Side-chain swaps in a minibinder against a MaoC-like domain-containing protein

The target is a MaoC-like domain-containing protein from Hyphomicrobiales.

Target sequence: MDTSGERDLMYSEGLNLKDWEFLVPQESMDIWAVILDDPNPIHLDANAVKQVGLGNKTINQGPANIAYILNMIEENFPNSQILKMNNKMTDSVLEGDLVTVSGHITEIKVAGDQFIASCSIQLTAGEDKIAVLSEIDVLFKESQ

Starting binder sequence: MEFTNESKDGEPLITKVTEEEIEDAEKVVKEEIAKRLKLSKRGFAIALVLVKQFKKNKKYDKYF

Backbone model:
């Protein structure tokens, strides 16, 4: 069967995006602390977390959680441009949590010779804990 | 690019970054570090540019 050079559309309203996963190790938090110049011990020392009543595992940095979401979008929309990202921080990611970033396209609009996908994204830590909710507009050209 | 984080006080923190800033950051980020964080170079670069812009706000911690 010959498609006659026409390309199949890769994106549609309601499309479930490909999940992104990462089992968060202390090593990544140690690296982020240096990158962010943020010596807050709740990211580095489980005893410090316990002393402030936030549990008994180190807490991942908020900027790291945002980076996971950005990376998931890059994987789903290669060679695209993020136009807008709205984030709501709703809980913490802890050392040893399996982070899953998932979501779907809620709307696609035509923007000249390109398209804008509005996406509803969530970052979960473990099975049921939502740590970040994001709404993201992505500008892309559906060419290869 | 416009990025907004919802503050605990209800007021959003908004920042803007350019594609040029991201491309410049991508040129200098180390791929081996990005891999240890499970990020692409570009994903890592975007995150760094965002954090740099957000840190200019003295109330940064209340938005992260």
């Amino acid at each position: 069967m010959d498609t006659s050079g026409e390309r199949d559309l890769m994106y549609s309203e309601g499309l479930n995006l490909k999940d992104w996963e990462f089992l968060v190790p202390q090593e990544s938090m140690d690296i982020w602390a240096v990158i962010l110049d943020d010596p807050n011990p709740i990211h580095l020392d489980a005893n410090a977390v316990k002393q402030v009543g936030l549990g008994n595992k180190t807490i991942n940095q908020g900027p790291a959680n945002i980076a996971y979401i950005l990376n998931m979008i890059e994987e789903n929309f290669p060679n695209s441009q993020i136009l807008k990202m709205n984030n709501k921080m709703t809980d913490s990611v802890l050392e040893g949590d399996l982070v899953t970033v998932s979501g779907h396209i809620t709307e696609i609009k035509v923007a000249g010779d390109q398209f804008i996908a509005s996406c509803s994204i969530q970052l979960t830590a473990g099975e049921d804990k939502i740590a970040v909710l994001s709404e993201i507009d992505v500008l892309f050209k559906e060419s290869q | 690019m416009e990025f907004t984080n919802e503050s605990k006080d209800g007021e959003p923190l908004i920042t803007k970054v350019t594609e040029e800033e991201i491309e410049d950051a991508e040129k200098v980020v180390k791929e081996e570090i990005a891999k240890r964080l499970k990020l692409s170079k570009r994903g890592f670069a975007i995150a760094l540019v965002l954090v740099k812009q957000f840190k200019k706000n003295k109330k940064y911690d209340k938005y992260f």

All structures and changes in binding described here are computational predictions, unconfirmed by experiment.

With p.Tyr60His, predicted affinity falls. The binder's loop residue Tyr60 only grazes target Pro63, and the smaller, more polar histidine makes no lasting contact. The starting design remains the parent.

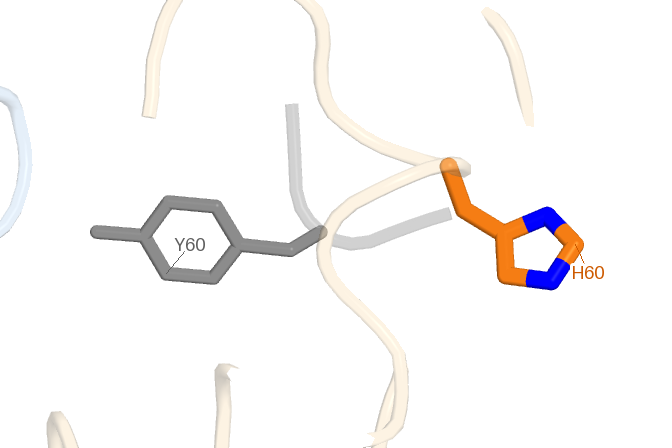
The p.Tyr60His site, with the old binder overlaid on the new pose, the old side chain gray, the new one orange and no target residue (otherwise blue) near enough to draw. Here and below, any dashes link polar atoms that lie close in one sampled model; the discussion ignores those that don't recur across predictions.

The swap p.Phe3Ile strengthens the modelled interaction. In the binder's first strand, phenylalanine lies against target Ile82 and Met85, whereas isoleucine touches only Met85. Elsewhere, binder Lys38 gains a backbone hydrogen bond to target Trp20, and binder Phe54 meets target Ile66. A compact, β-branched residue may seat the strand better. This variant becomes the parent.

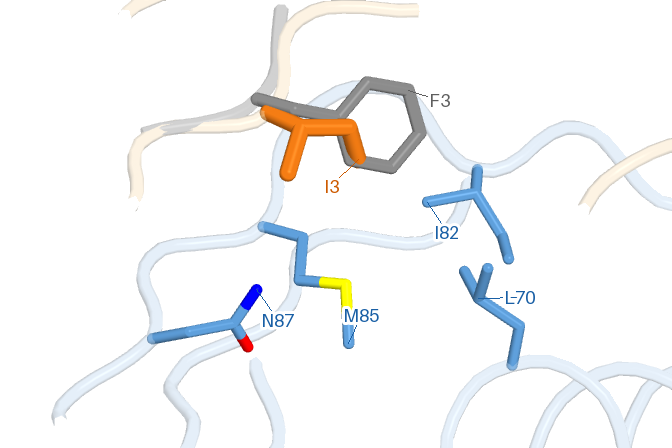
The p.Phe3Ile site with target Leu70, Ile82, Met85 and Asn87.

Predicted affinity drops sharply with p.Lys55Pro. Lys55, in the binder's third helix, hydrogen-bonds to the backbone of target Leu36. Proline cannot donate that bond and probably distorts the helix too.

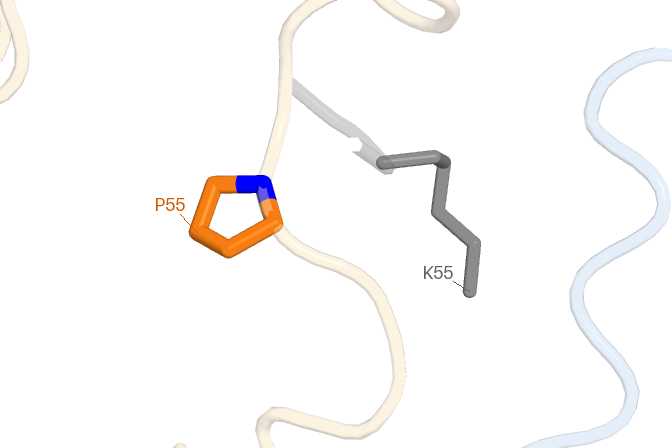
The p.Lys55Pro site, with the old binder overlaid on the new pose and no target residue near enough to draw.

For p.Phe64Tyr, the modelled interaction is much weaker. The binder's terminal phenylalanine nestles against target Gly62, Pro63, Ile66 and Met89, while tyrosine touches only Gln61 and Gly62. The added hydroxyl appears to draw the ring away from its nonpolar site.

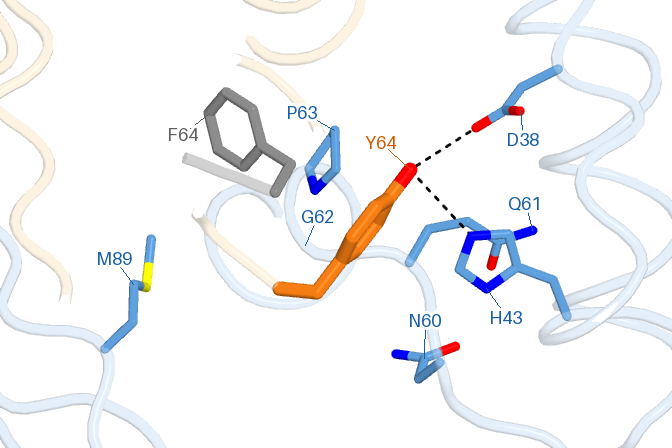
The p.Phe64Tyr site with nearby target residues, including Gln61, Gly62, Pro63 and Met89.

The swap p.Met1Leu greatly lowers predicted affinity. At the start of the binder's first strand, leucine keeps methionine's contact with target Ile82 and adds Leu83 and Lys84. These contacts do not explain the fall, although the distant bond from binder Lys38 to target Trp20 is lost.

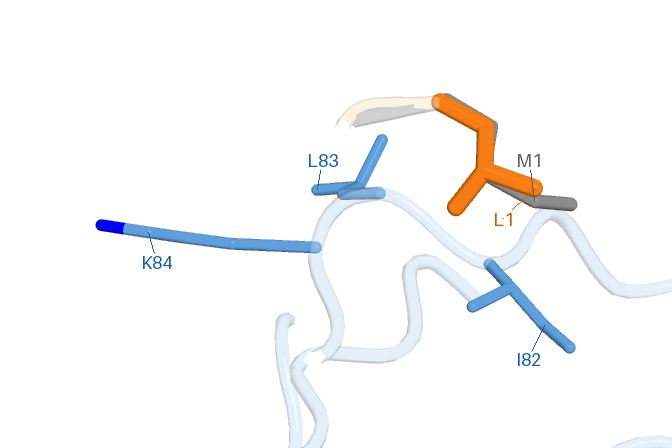
The p.Met1Leu site with target Ile82, Leu83 and Lys84.

A large fall in predicted affinity follows p.Leu50Lys. Leucine in the binder's third helix rests on target Leu70; lysine shifts to Ile66, and binder Phe54 and Lys55 lose their contacts with target Ile66 and Leu36, respectively. A charge is probably costly on this hydrophobic surface.

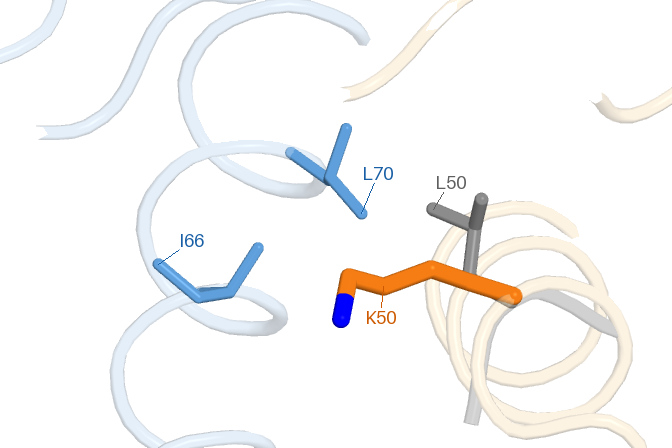
The p.Leu50Lys site with target Ile66 and Leu70.

With p.Leu37His, the modelled interaction weakens markedly. Leu37, in the binder's second helix, fits against target Ser28, Ile31 and Trp32. Histidine keeps all three and adds hydrogen bonds to Trp32 and the Ser28 backbone, but binder Arg36 loses target Ile31. The new bonds apparently cannot make up for leucine's nonpolar fit.

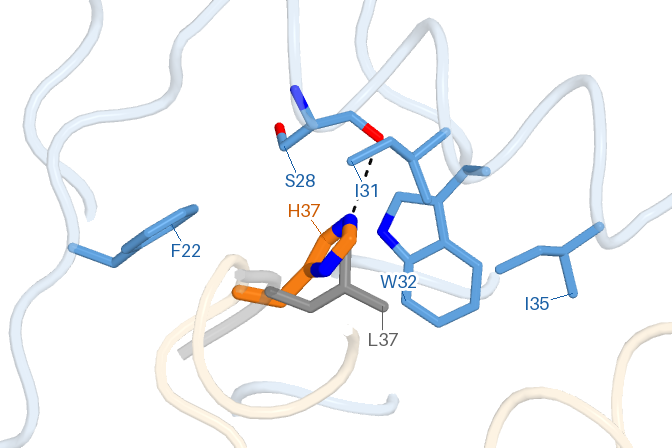
The p.Leu37His site with target Phe22, Ser28, Ile31, Trp32 and Ile35.

Predicted affinity also falls steeply with p.Leu37Tyr. The ring reaches target Phe22 and keeps Ser28 and Ile31, but gives up Trp32, and binder Arg36 again loses target Ile31. The site seems to prefer a compact aliphatic group to a ring bearing polar atoms.

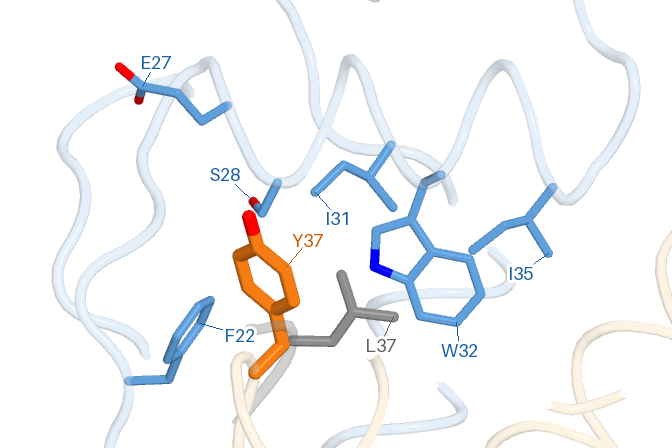
The p.Leu37Tyr site with nearby target residues, including Phe22, Ser28, Ile31 and Trp32.

The swap p.Glu2Lys weakens the modelled interaction. Both residues pair the binder's first strand with target Leu83 and Met85 through backbone hydrogen bonds. Since these persist, the cost may come from placing a positive charge near target Lys84.

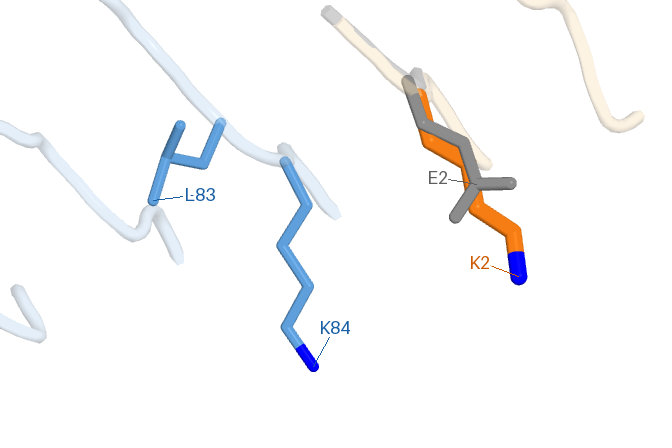
The p.Glu2Lys site with target Leu83 and Lys84.

Predicted affinity is essentially unchanged by p.Leu50Phe. The ring trades target Leu70 for Ile66, which binder Phe54 stops touching. Unlike lysine, phenylalanine keeps the site nonpolar, but it seems only to redistribute the packing. The parent is retained.

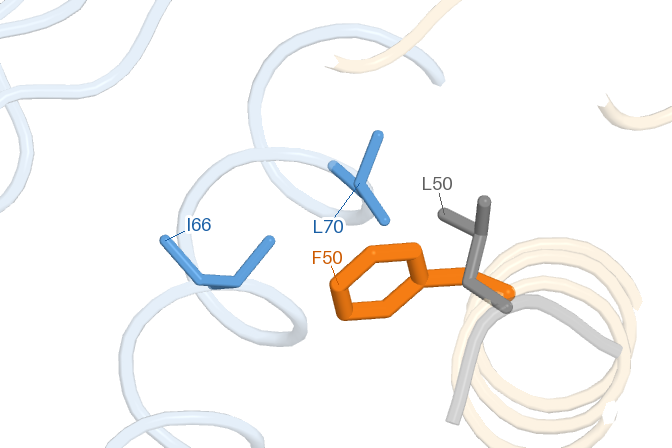
The p.Leu50Phe site with target Ile66 and Leu70.

With p.Glu2Gln, the modelled interaction holds steady and the parent stays. The backbone bonds to target Leu83 and Met85 are preserved. Alongside the lysine variant, this suggests that a negative charge is dispensable here but a positive one is unfavorable.

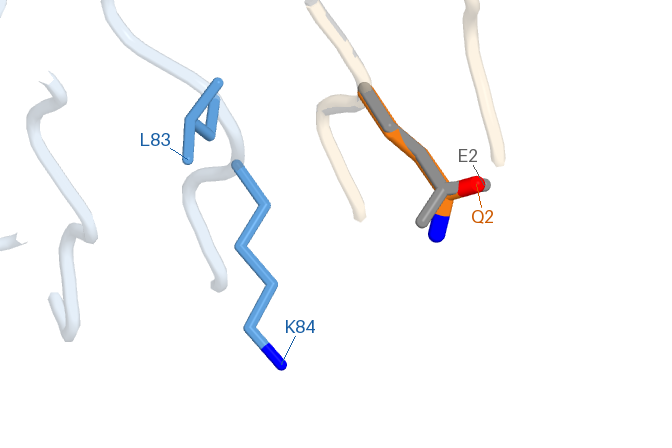
The p.Glu2Gln site with target Leu83 and Lys84.

The swap p.Ile46Arg lowers predicted affinity. Isoleucine in the binder's third helix lies against target Leu70 and Glu74. Arginine keeps Leu70, reaches Ile82, forms a salt bridge with Glu74 and hydrogen-bonds to the Ser80 backbone. These gains may not repay the cost of partly burying a flexible, charged side chain next to binder Arg42.

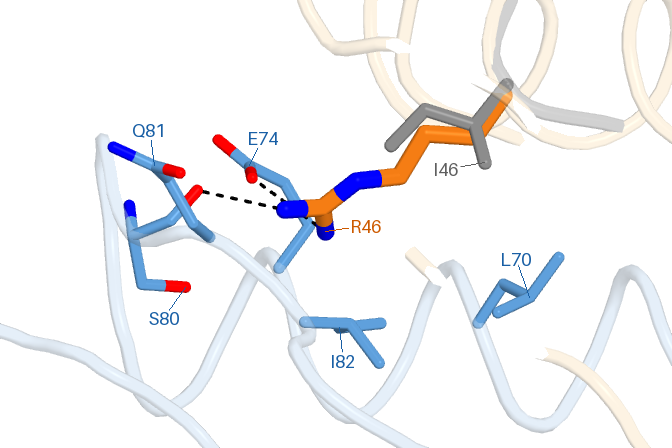
The p.Ile46Arg site with target Leu70, Glu74, Ser80, Gln81 and Ile82.

The modelled interaction becomes far weaker with p.Tyr60Asn. In the current parent, binder Tyr60 rests on target Pro63. Asparagine makes no persistent contact, and binder Phe54 also leaves target Ile66. As with histidine, a smaller polar residue seems unable to replace the tyrosine ring.

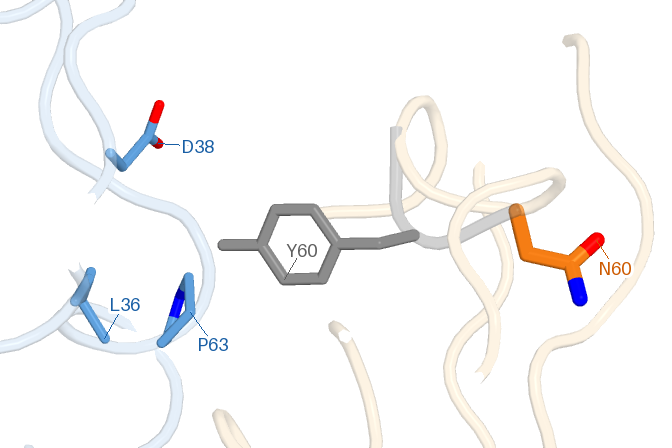
The p.Tyr60Asn site with target Leu36, Asp38 and Pro63.

With p.Leu37Glu, predicted affinity falls a long way. Glutamate hydrogen-bonds to target Ser28 and Trp32 but loses leucine's packing against Ile31 and Trp32, and the salt bridge from binder Arg42 to target Glu74 breaks. Again, polar bonds appear a poor substitute for hydrophobic fit here.

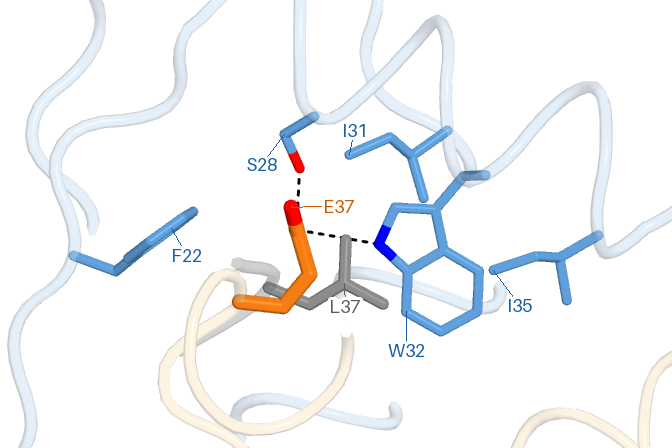
The p.Leu37Glu site with target Phe22, Ser28, Ile31, Trp32 and Ile35.

The swap p.Ile33Leu makes no appreciable difference to predicted affinity and is not carried forward. Isoleucine in the binder's second helix just brushes target Ile31, and leucine sits against it more fully. This peripheral contact evidently adds little.

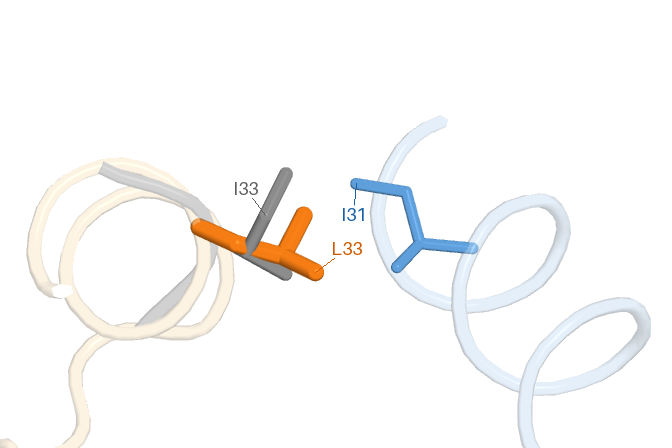
The p.Ile33Leu site with target Ile31.

For p.Phe64Leu, the modelled interaction gets weaker. Leucine keeps target Pro63 but loses Gly62, Ile66 and Met89. With the tyrosine variant, this suggests that the site needs both the reach of a ring and a wholly nonpolar side chain.

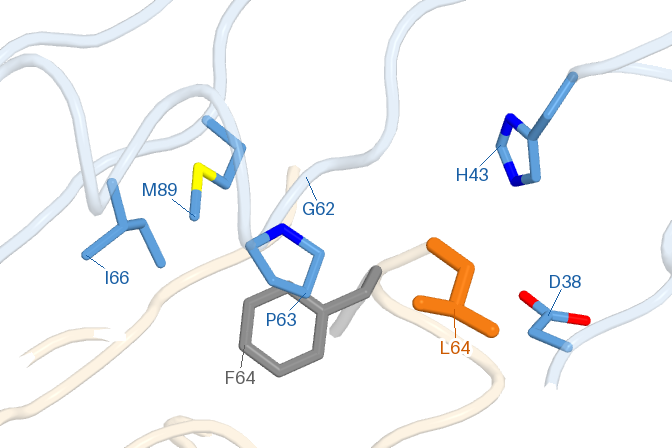
The p.Phe64Leu site with nearby target residues, including Gly62, Pro63, Ile66 and Met89.

Predicted affinity declines sharply with p.Arg42Thr. Arg42, in the binder's third helix, forms a salt bridge with target Glu74. The short, neutral threonine still touches Glu74 but cannot pair with its charge, and binder Ile46 loses contact with it too. The ion pair probably anchors this end of the helix.

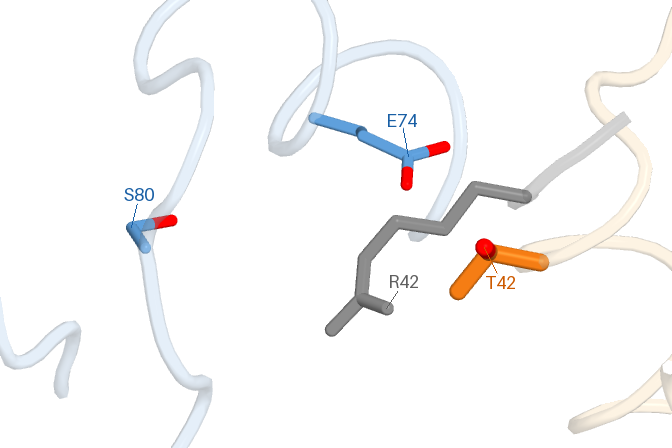
The p.Arg42Thr site with target Glu74 and Ser80.

The swap p.Leu39Glu leaves the modelled interaction much weaker. The binder's loop residue Leu39 lies against target Ala67, Tyr68 and Asn71. Glutamate keeps only Ala67 and picks up Trp32, while binder Arg42 loses its salt bridge to target Glu74. A carboxylate probably suits this largely nonpolar site poorly.

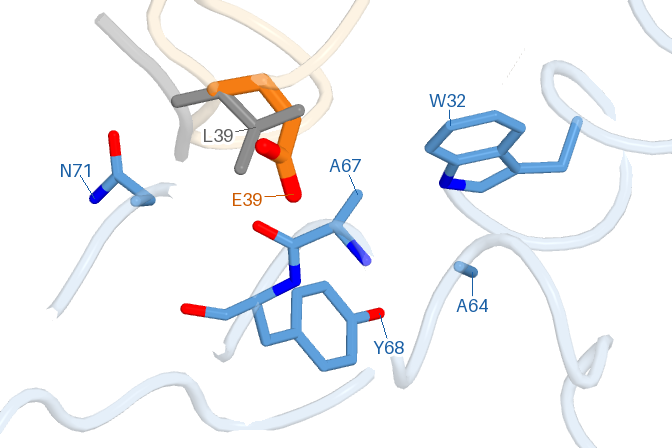
The p.Leu39Glu site with target Trp32, Ala64, Ala67, Tyr68 and Asn71.

With p.Leu50Met, predicted affinity rises. Methionine keeps leucine's contact with target Leu70 and extends to Pro63 and Ile66. Its flexible, uncharged chain appears to span the patch without displacing binder Phe54, which both lysine and phenylalanine do. This variant becomes the parent.

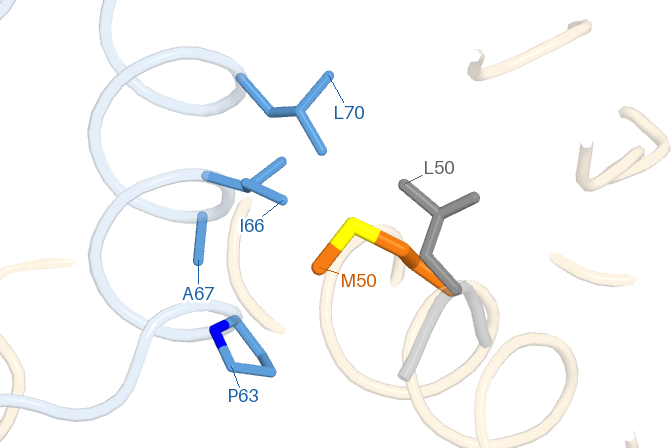
The p.Leu50Met site with target Pro63, Ile66, Ala67 and Leu70.

The best design overall is p.Phe3Ile+p.Leu50Met, with a confidently modelled interface and much higher predicted affinity than the starting binder.

Final binder sequence: MEITNESKDGEPLITKVTEEEIEDAEKVVKEEIAKRLKLSKRGFAIALVMVKQFKKNKKYDKYF

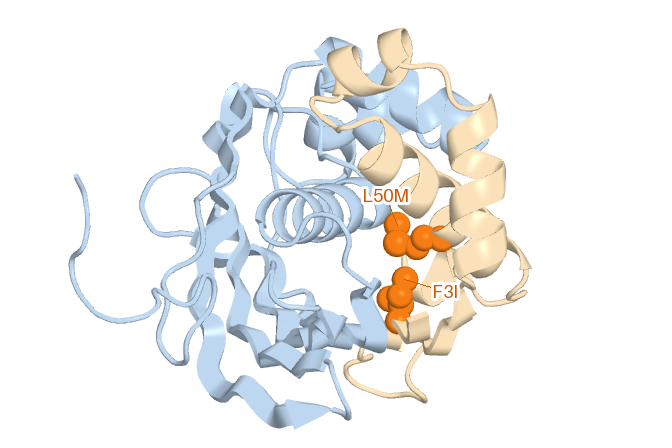
The final complex, with the target pale blue, the binder pale orange and the side chains that differ from the start as orange spheres.

The predictions favor a binder whose first strand pairs with the target backbone at Leu83, Met85 and Asn87, with methionine at binder position 1, glutamate or glutamine at 2 and isoleucine at 3. On the target's Pro63, Ile66 and Leu70 surface, they favor flexible methionine at binder position 50, flanked by Phe54, Tyr60 and Phe64, the last reaching target Met89. Leucine suits binder position 37, against target Ile31 and Trp32, and position 39, against target Ala67. Isoleucine is preferred to arginine at binder position 46. The favored polar anchors are binder Arg42, paired with target Glu74, and binder Lys55, bonded to the backbone of target Leu36.

The predictions disfavor charged or polar groups at the hydrophobic sites, even when they add hydrogen bonds, as well as smaller residues at binder positions 60 and 64, a positive charge at 2 and proline at 55.